# Nanobody substitutions against a cyclic diguanosine monophosphate-binding protein

The target is a cyclic diguanosine monophosphate-binding protein: MSQQPAERRRFTRIAFDARTELGQGQSIWPVKLIDLSLKGLLIERPEPWLGDAQQDFSVEIHLTDEVEIKMDVQLTHQERGQLGFVCRHISLESIERLRRLIEFNLGDPQELERELGALIEV

The starting nanobody, numbered sequentially along its chain, is: QVQLVESGGGLVQAGGSLRLSCAASGFTFDEYIVAWYRQAPGKEREWVAAILVEINGTKYADSVKGRFTISRDNAKNTVYLQMNSLKPEDTAVYYCYVSRSRSYWGQGTQVTVSA

Modelled complex:
Amino acid sequence: MSQQPAERRRFTRIAFDARTELGQGQSIWPVKLIDLSLKGLLIERPEPWLGDAQQDFSVEIHLTDEVEIKMDVQLTHQERGQLGFVCRHISLESIERLRRLIEFNLGDPQELERELGALIEV
Amino acid sequence: QVQLVESGGGLVQAGGSLRLSCAASGFTFDEYIVAWYRQAPGKEREWVAAILVEINGTKYADSVKGRFTISRDNAKNTVYLQMNSLKPEDTAVYYCYVSRSRSYWGQGTQVTVSA
């Protein structure tokens, strides 16, 4: 049990009120983002929920009407109406936006450098 | 190459105001973090305020919230720090900082707030 909390504390999580869509095949769910990190994200489970946990999902986080973060994610955790995902694929543009968003929320670039090192080692 | 030029520092009495500018050159995109840091004599450099340019998001250190405002002029590639209700403890060299794929620092501008 201590492994999971330790890894989550290793990657800074931010709460950000952004329009977020979870997709799989032809299904699209508007979802409430709970937190976001360099490694992945946590959302409230949408209702109704018919996602296939054995297949990857797409995520779009709209920071503005014109600025977004996109990633392919894998469901790794379901509990208490929440879905936890780990990032499997992310474009250079999206990861740079995500990094800047996290750095901005931290207010200390040295902490982010440590997290980026940890992400590469994954 | 990125070049950062701070300006607008000076001597001001407590309760006064100053506006710092950071003019950037050597890049043409608006996907950056621009921040202000400050360093008082004998102290470590500390973060003051930041703007995430691509979403125009702003954030402030607790010690300056409500007194300082960071903003950007998109047309001029310039970021401002409006400093109001200045206190002697705001005395420091203020540095502009830009983070993109790597980080860049300006040379600093002195702000001195007299009692």
């Amino acid at each position: 049990m201590s492994q999971q909390p330790a890894e989550r504390r290793r990657f800074t999580r931010i709460a950000f009120d952004a329009r977020t869509e979870l997709g799989q095949g032809q299904s699209i769910w508007p979802v409430k983002l709970i937190d976001l990190s360099l490694k992945g994200l946590l959302i409230e489970r949408p209702e109704p929920w018919l996602g296939d946990a054995q297949q990857d999902f797409s995520v779009e986080i709209h920071l503005t009407d014109e600025v977004e973060i996109k990633m392919d994610v894998q469901l790794t955790h379901q509990e208490r109406g929440q879905l936890g995902f780990v990032c499997r694929h992310i474009s250079l543009e999206s990861i740079e936006r995500l990094r800047r968003l996290i750095e901005f929320n931290l207010g200390d670039p040295q902490e982010l450098e440590r997290e980026l090192g940890a992400l590469i080692e994954v | 190459q990125v070049q950062l030029v701070e300006s607008g520092g000076g001597l001001v009495q407590a309760g006064g105001s100053l506006r710092l500018s950071c003019a950037a050159s050597g890049f043409t995109f608006d996907e950056y973090i621009v921040a202000w840091y400050r360093q008082a004599p004998g102290k470590e450099r500390e973060w003051v305020a930041a703007i995430l340019v691509e979403i125009n998001g702003t954030k402030y250190a607790d010690s300056v919230k409500g007194r300082f405002t960071i903003s950007r002029d998109n047309a001029k590639n310039t970021v401002y720090l409006q400093m109001n209700s200045l206190k002697p403890e705001d005395t420091a060299v203020y540095y502009c900082y830009v983070s993109r794929s790597r980080s860049y620092w300006g040379q600093g501008t002195q702000v001195t707030v007299s009692a």

All structures here are modelled, and every statement about binding is a prediction drawn from them, not a measurement.

## 1. Positions 33, 55, 57 and 101

The first step changes isoleucine 33 to tyrosine, isoleucine 55 to phenylalanine, glycine 57 to proline and serine 101 to leucine. The variant is predicted to bind far worse than the starting design, which remains the baseline. Originally, Ile33 in CDR1 packs against target Arg100, Glu103 and Phe104, and Ile55 in CDR2 against target Leu63 and Thr64. Aromatic rings may crowd these sites, but the variant has no reliable pose to confirm this.

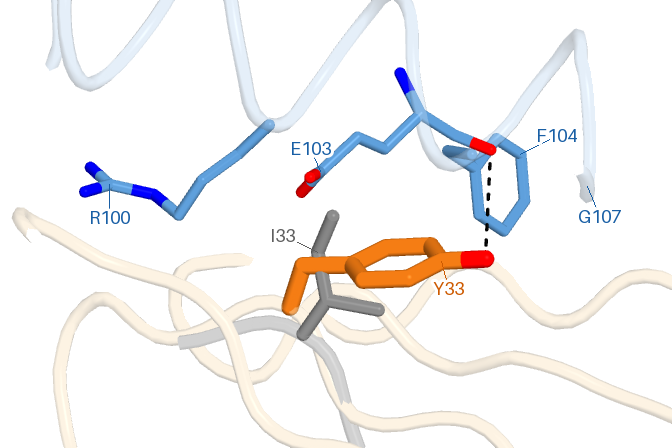
Isoleucine 33 to tyrosine near target Arg100, Glu103 and Phe104, with the old side chain gray, the new one orange and target residues blue. Only one of the repeated predictions is pictured each time, with dashes for its possible hydrogen bonds; only those that persist from model to model count as bonds in the text.

## 2. Positions 33, 52, 57 and 97

Isoleucine 33 to leucine, leucine 52 to asparagine, glycine 57 to lysine and tyrosine 97 to histidine together weaken predicted binding. In the baseline, Leu52 of CDR2 lies against target Arg100, Leu101 and Phe104, a largely nonpolar surface that asparagine may cover poorly. Tyr97 of CDR3 hydrogen-bonds to target Glu103 and touches Pro109. The variant cannot be placed confidently and is dropped.

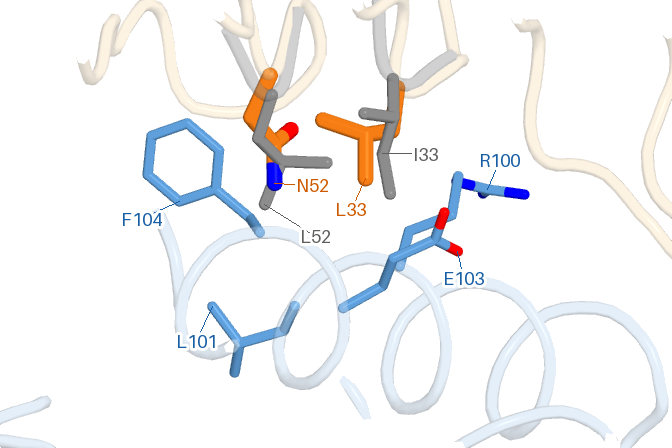
Isoleucine 33 to leucine and leucine 52 to asparagine, with target Arg100, Leu101, Glu103 and Phe104.

## 3. Positions 50, 52, 97 and 100

With alanine 50 to serine, leucine 52 to threonine, tyrosine 97 to arginine and arginine 100 to proline, predicted affinity falls sharply. No dependable pose emerges. The first two substitutions put polar groups where the baseline meets target Phe104, and proline could disturb the backbone hydrogen bond from the binder's Arg100 to target Arg99. The baseline stands.

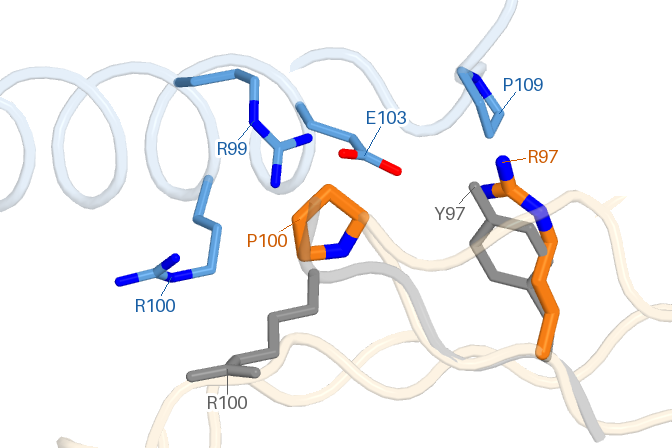
Tyrosine 97 to arginine and arginine 100 to proline, overlaid on the earlier pose beside target Arg99, Glu103 and Pro109.

## 4. Positions 32, 52, 100 and 102

This step changes tyrosine 32 to glutamine, leucine 52 to tyrosine, arginine 100 to glycine and arginine 102 to glycine. The variant is predicted to bind better and becomes the baseline.

Tyr52 covers target Arg100, Leu101 and Phe104 as leucine did, with a broader ring. Gly100 keeps the backbone bond to target Arg99, while positions 32 and 102 make little contact before or after. The binder's Glu31 loses both a salt bridge to target Arg97 and an unfavorable approach to Glu93. Shedding positive charge near an arginine-rich helix may help, but no substitution can be credited individually.

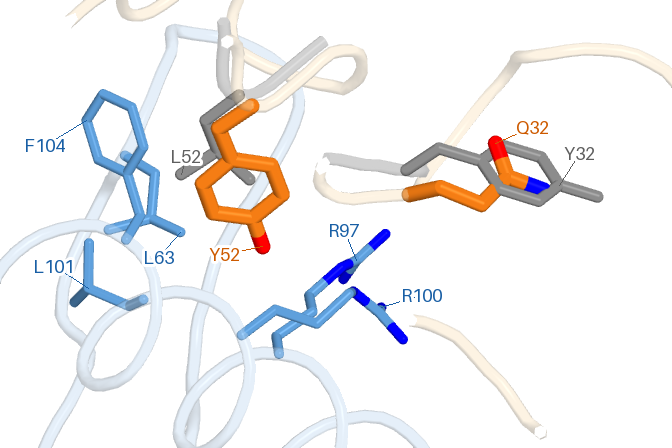
Leucine 52 to tyrosine and tyrosine 32 to glutamine, with target Arg97, Arg100, Leu101 and Phe104.

## 5. Position 99

Serine 99 to leucine, in CDR3, leaves predicted binding essentially unchanged. Hydrogen bonds to target Arg99 and Glu103 give way to packing against Glu103. The binder's Glu31 and Glu54 also lose their salt bridges to target Arg100, and its Trp47 leaves target Gly107. The new packing may offset these losses, but the baseline keeps serine.

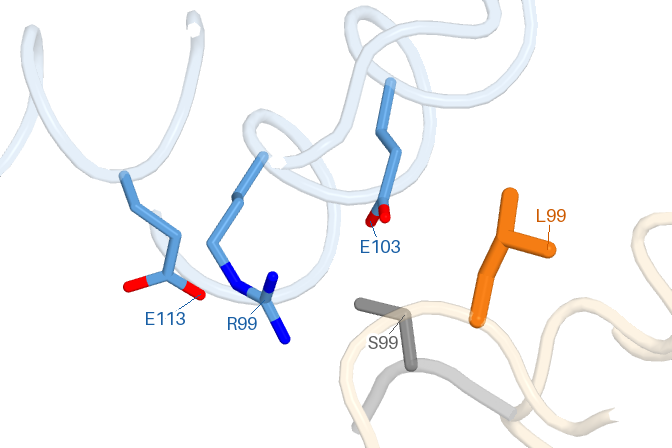
Serine 99 to leucine, with target Arg99, Glu103 and Glu113.

## 6. Positions 54, 59 and 103

Glutamate 54 to phenylalanine, lysine 59 to arginine and serine 103 to glutamine come out behind in the prediction and are discarded. Phe54 still touches target Val67 but cannot form glutamate's salt bridges to target Arg97 and Arg100, and neighboring Ile55 loses target Thr64 and Val67. Arg59 packs as lysine did, and position 103 remains peripheral. The CDR2 losses plausibly outweigh a restored salt bridge between the binder's Glu31 and target Arg97.

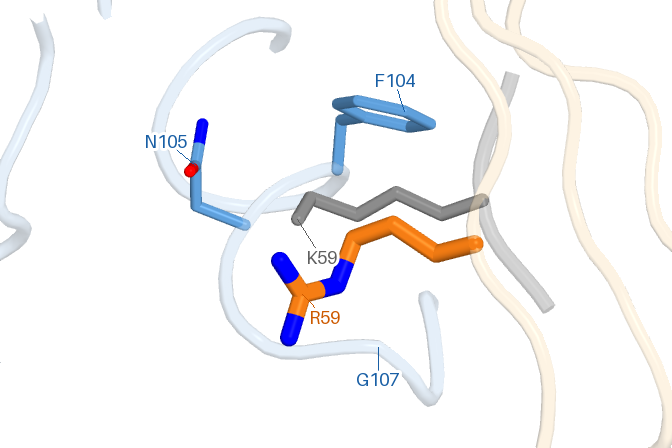
Lysine 59 to arginine, with target Phe104, Asn105 and Gly107.

## 7. Positions 33, 54, 55 and 99

Predicted binding is greatly reduced by isoleucine 33 to proline, glutamate 54 to leucine, isoleucine 55 to leucine and serine 99 to lysine. The variant has no trustworthy pose and is not kept. Leucine removes the charge that pairs with target Arg97 and Arg100, while proline may distort CDR1 where it meets the target helix.

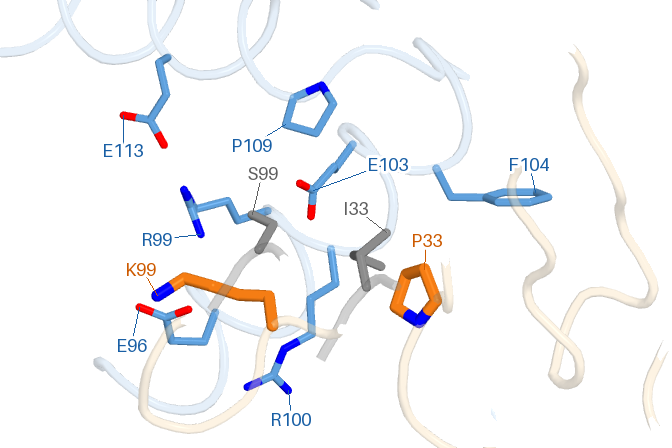
Isoleucine 33 to proline and serine 99 to lysine, with target Arg99, Arg100, Glu103 and Phe104.

## 8. Position 31

With glutamate 31 to lysine alone, predicted affinity rises, and the variant becomes the baseline. This CDR1 residue keeps its backbone hydrogen bond to target Arg100 but gives up the salt bridge, so the contacts do not explain the gain. Lysine may better suit target Glu93, which lay close to Glu31 in the starting design, although no such pairing appears at this step.

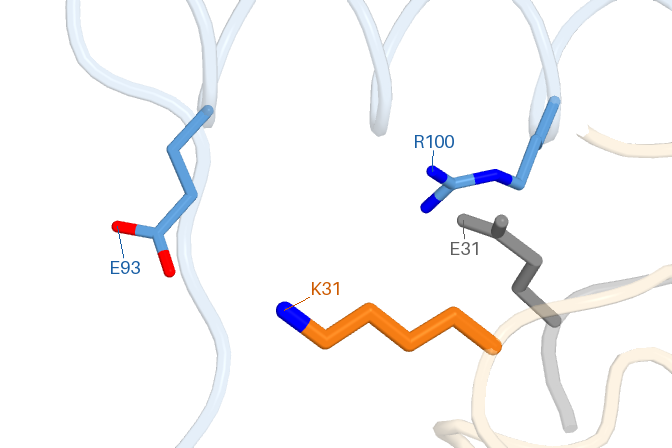
Glutamate 31 to lysine, with target Glu93 and Arg100.

## 9. Positions 31, 52, 57 and 102

Lysine 31 to glutamate, tyrosine 52 to leucine, glycine 57 to isoleucine and glycine 102 to arginine give weaker predicted binding, so the baseline holds. Glu31 regains its salt bridge to target Arg100 and Ile57 packs on target Phe104, but Leu52 lacks the hydrogen bond that Tyr52 now makes to the backbone of target Arg97. The pose shifts, drawing the binder's Trp47 off target Gly107 and Asp108. Undoing step 8 probably contributes.

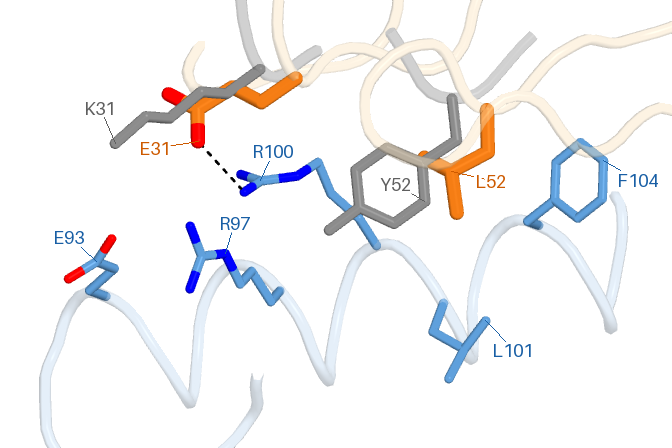
Tyrosine 52 to leucine and lysine 31 to glutamate, with target Glu93, Arg97, Arg100 and Phe104.

## 10. Positions 30, 33, 56 and 57

Predicted binding is improved by aspartate 30 to serine, isoleucine 33 to leucine, asparagine 56 to aspartate and glycine 57 to serine, all of which carry forward. Leu33 retains isoleucine's contacts and also reaches target Pro109. Ser57 packs against target Phe104, which glycine only grazed. Positions 30 and 56 make no lasting contact, so a closer fit around Phe104 is a reasonable, though untested, explanation.

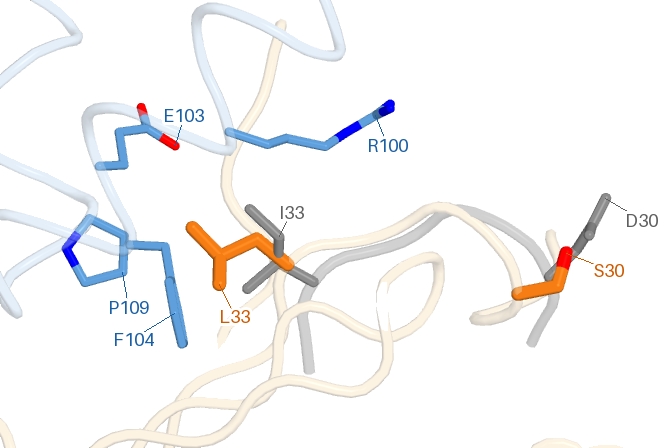
Isoleucine 33 to leucine and aspartate 30 to serine, with target Arg100, Glu103, Phe104 and Pro109.

## 11. Positions 35, 52, 97 and 99

Alanine 35 to valine, tyrosine 52 to leucine, tyrosine 97 to methionine and serine 99 to tyrosine produce a large fall in predicted affinity. Val35 and Met97 largely lose their predecessors' packing on target Pro109. Leu52 again forfeits the bond to target Arg97, and Tyr99 trades hydrogen bonds for packing on target Glu103 and Pro109. The losses may accumulate, and the baseline is retained.

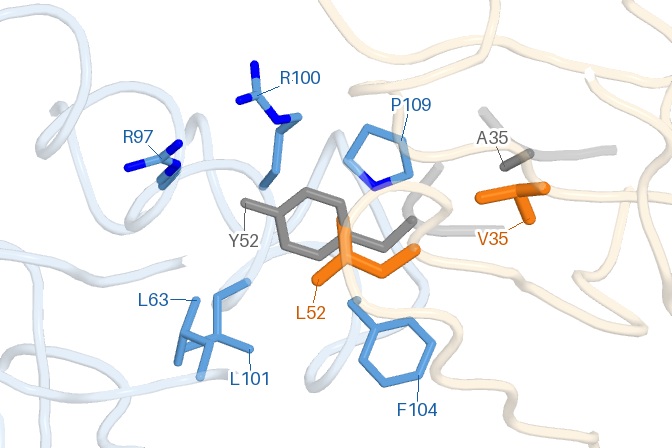
Tyrosine 52 to leucine and alanine 35 to valine, with target Arg97, Arg100, Phe104 and Pro109.

## 12. Position 59

Lysine 59 to valine is predicted to bind far worse and is set aside. This one CDR2 substitution is enough to leave the pose uncertain. Lysine lies against target Phe104, near the end of a helix, where exposed backbone carbonyls can attract positive charge. Short, branched valine presumably supplies neither the reach nor the polar tip.

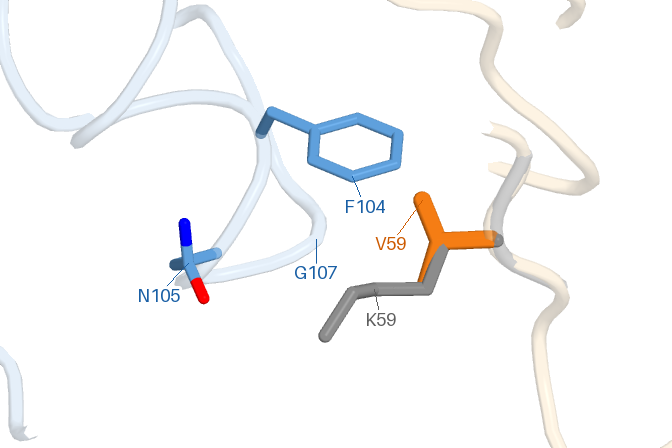
Lysine 59 to valine, overlaid on the earlier pose beside target Phe104, Asn105 and Gly107.

## 13. Positions 33, 50, 54 and 57

Leucine 33 to proline, alanine 50 to tyrosine, glutamate 54 to lysine and serine 57 to asparagine come out far behind in the prediction, leaving the baseline in place. With no credible pose, the causes are conjectural. Positions 33, 50 and 57 all touch target Phe104, where tyrosine may not fit in alanine's space, and Lys54 would face target Arg97 with a like charge.

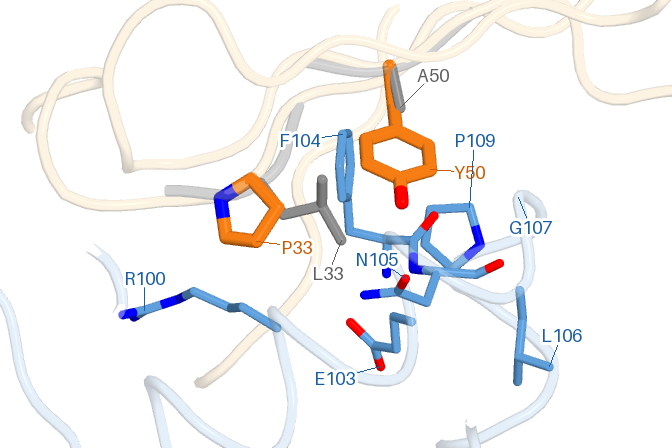
Alanine 50 to tyrosine and leucine 33 to proline, overlaid on the earlier pose beside target Glu103, Phe104 and Pro109.

## 14. Positions 51, 54, 57 and 97

After isoleucine 51 to phenylalanine, glutamate 54 to histidine, serine 57 to isoleucine and tyrosine 97 to phenylalanine, predicted binding is much weaker. The model cannot settle on a pose, and none is adopted. Histidine removes the acid paired with target Arg97, while added bulk at 51 and 57 could reshape CDR2 beside target Phe104.

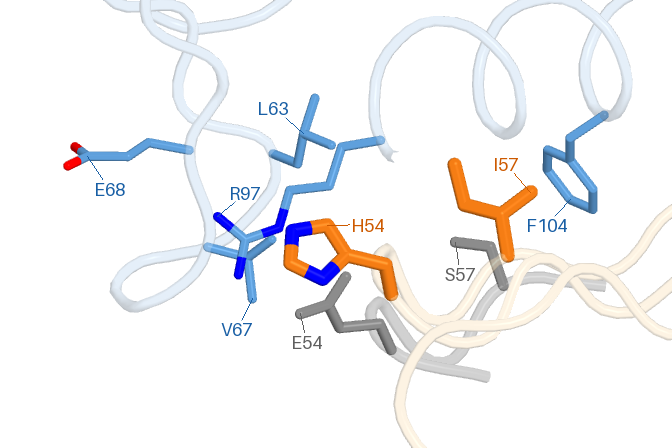
Glutamate 54 to histidine and serine 57 to isoleucine, overlaid on the earlier pose beside target Val67, Arg97 and Phe104.

## 15. Positions 35, 52, 55 and 100

Predicted affinity drops steeply with alanine 35 to glycine, tyrosine 52 to lysine, isoleucine 55 to valine and glycine 100 to glutamate. The variant lacks a reliable pose and is dropped. Lys52 would bring positive charge close to target Arg97 and Arg100. The smaller residues at 35 and 55 may loosen packing on target Pro109 and on the target's Leu63, Thr64 and Val67, respectively.

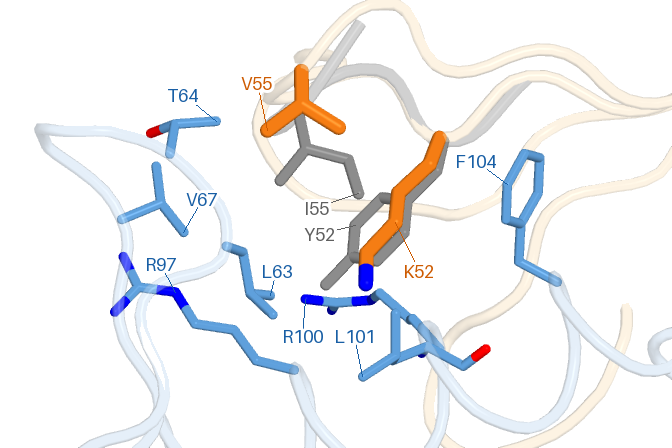
Tyrosine 52 to lysine and isoleucine 55 to valine, overlaid on the earlier pose beside target Leu63, Val67, Arg97 and Arg100.

## 16. Positions 33, 59, 100 and 103

The combination of leucine 33 to phenylalanine, lysine 59 to arginine, glycine 100 to arginine and serine 103 to threonine is predicted to bind far worse and is not kept. Phe33 loses target Pro109, and Thr103 loses serine's hydrogen bond to target Glu113. Yet Arg59 gains bonds to the backbone of target Phe104 and Asn105, and the binder's Arg100 makes a backbone bond to target Arg99. This mixed exchange does not account for so large a decline.

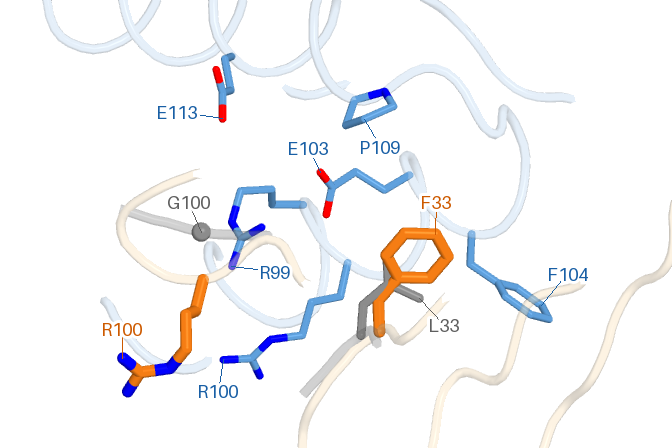
Leucine 33 to phenylalanine and glycine 100 to arginine, with target Arg99, Glu103, Phe104 and Pro109.

## 17. Positions 52, 55 and 103

Tyrosine 52 to asparagine, isoleucine 55 to phenylalanine and serine 103 to aspartate greatly reduce predicted binding, and the baseline stays. No convincing pose is found. Asparagine probably cannot cover target Leu101 and Phe104 as tyrosine does, phenylalanine may crowd target Leu63, and aspartate could repel target Glu113.

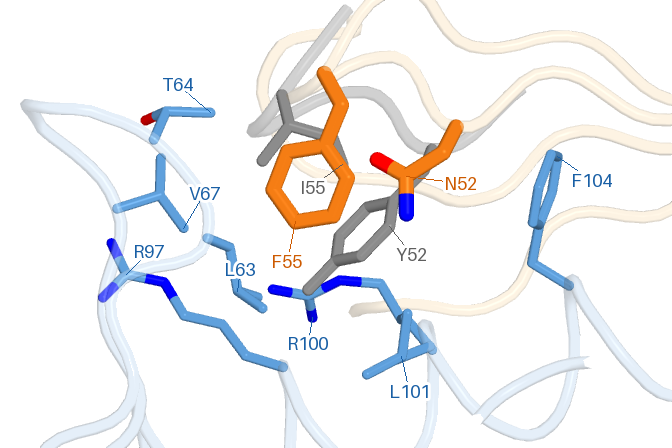
Isoleucine 55 to phenylalanine and tyrosine 52 to asparagine, with target Leu63, Val67, Leu101 and Phe104.

## 18. Positions 29, 53 and 97

With phenylalanine 29 to isoleucine, valine 53 to isoleucine and tyrosine 97 to glutamate, predicted binding is stronger, giving a new baseline. The contacts offer little explanation. Neither isoleucine touches the target steadily, and Glu97 abandons packing on target Pro109 and Gln110 while approaching the like-charged target Glu103. The binder's Ser99 does gain a backbone hydrogen bond to target Arg99, so the benefit may come indirectly through loop shape.

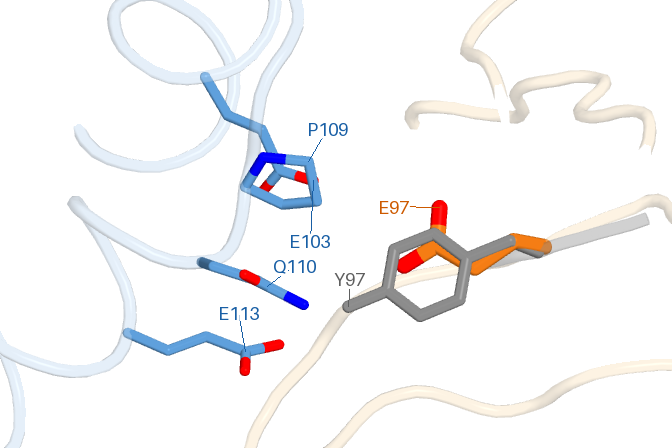
Tyrosine 97 to glutamate, with target Glu103, Pro109 and Gln110.

## 19. Positions 55, 58, 59 and 99

Isoleucine 55 to tyrosine, threonine 58 to lysine, lysine 59 to asparagine and serine 99 to lysine fall far behind in the prediction and are discarded. The pose is again uncertain. In the baseline, Lys59 hydrogen-bonds to the backbone of target Phe104 and Asn105, which asparagine may be too short to reach. Ile55's packing and Ser99's hydrogen bonds are also at risk.

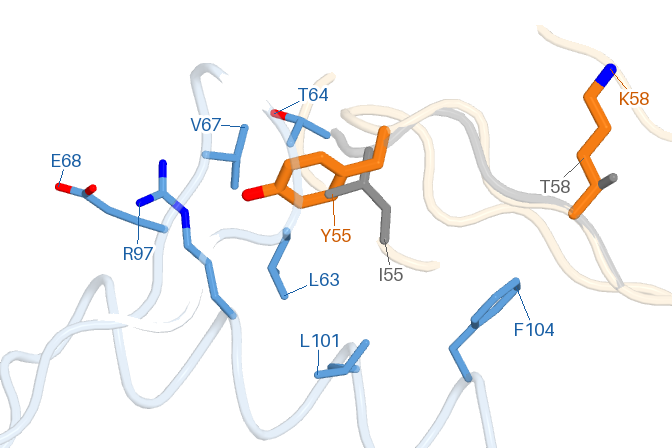
Isoleucine 55 to tyrosine and threonine 58 to lysine, overlaid on the earlier pose beside target Leu63, Thr64, Val67 and Phe104.

## The resulting design and the target's preferences

The best design carries the substitutions of steps 4, 8, 10 and 18. It has a confidently modelled interface and is predicted to bind far better than the start.

Its sequence is: QVQLVESGGGLVQAGGSLRLSCAASGFTISKQLVAWYRQAPGKEREWVAAIYIEIDSTKYADSVKGRFTISRDNAKNTVYLQMNSLKPEDTAVYYCEVSGSGSYWGQGTQVTVSA

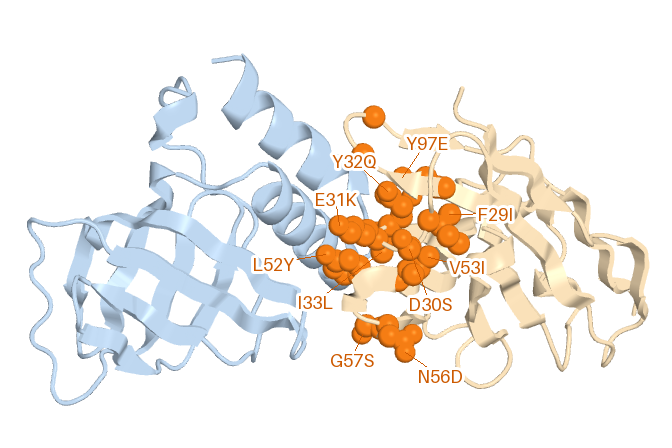
The final complex, with the target pale blue, the binder pale orange and side chains that differ from the start as orange spheres.

The predictions favor a binder that surrounds target Phe104, using leucine at 33, small residues at 50 and 57, and tyrosine at 52, which also hydrogen-bonds to the backbone of target Arg97. On either side, Ile55 covers target Leu63, Thr64 and Val67, while framework Tyr37 and Trp47 meet target Pro109 and Gly107.

Charge preferences are local. Lysine is favored at 31, where it finally pairs with target Glu93 despite nearby Arg97, and at 59, where it reaches the backbone of target Phe104 and Asn105. Glutamate suits position 54, opposite target Arg97. Ser99 bonds to target Arg99 and Glu103, though leucine fares about equally, and Glu97 is tolerated without any evident benefit of its own.

The predictions most directly disfavor valine at 59. From combined substitutions only, they also argue against proline or aromatic rings at 33, small polar or positive residues at 52, loss of the acid at 54, and aromatic rings at 55.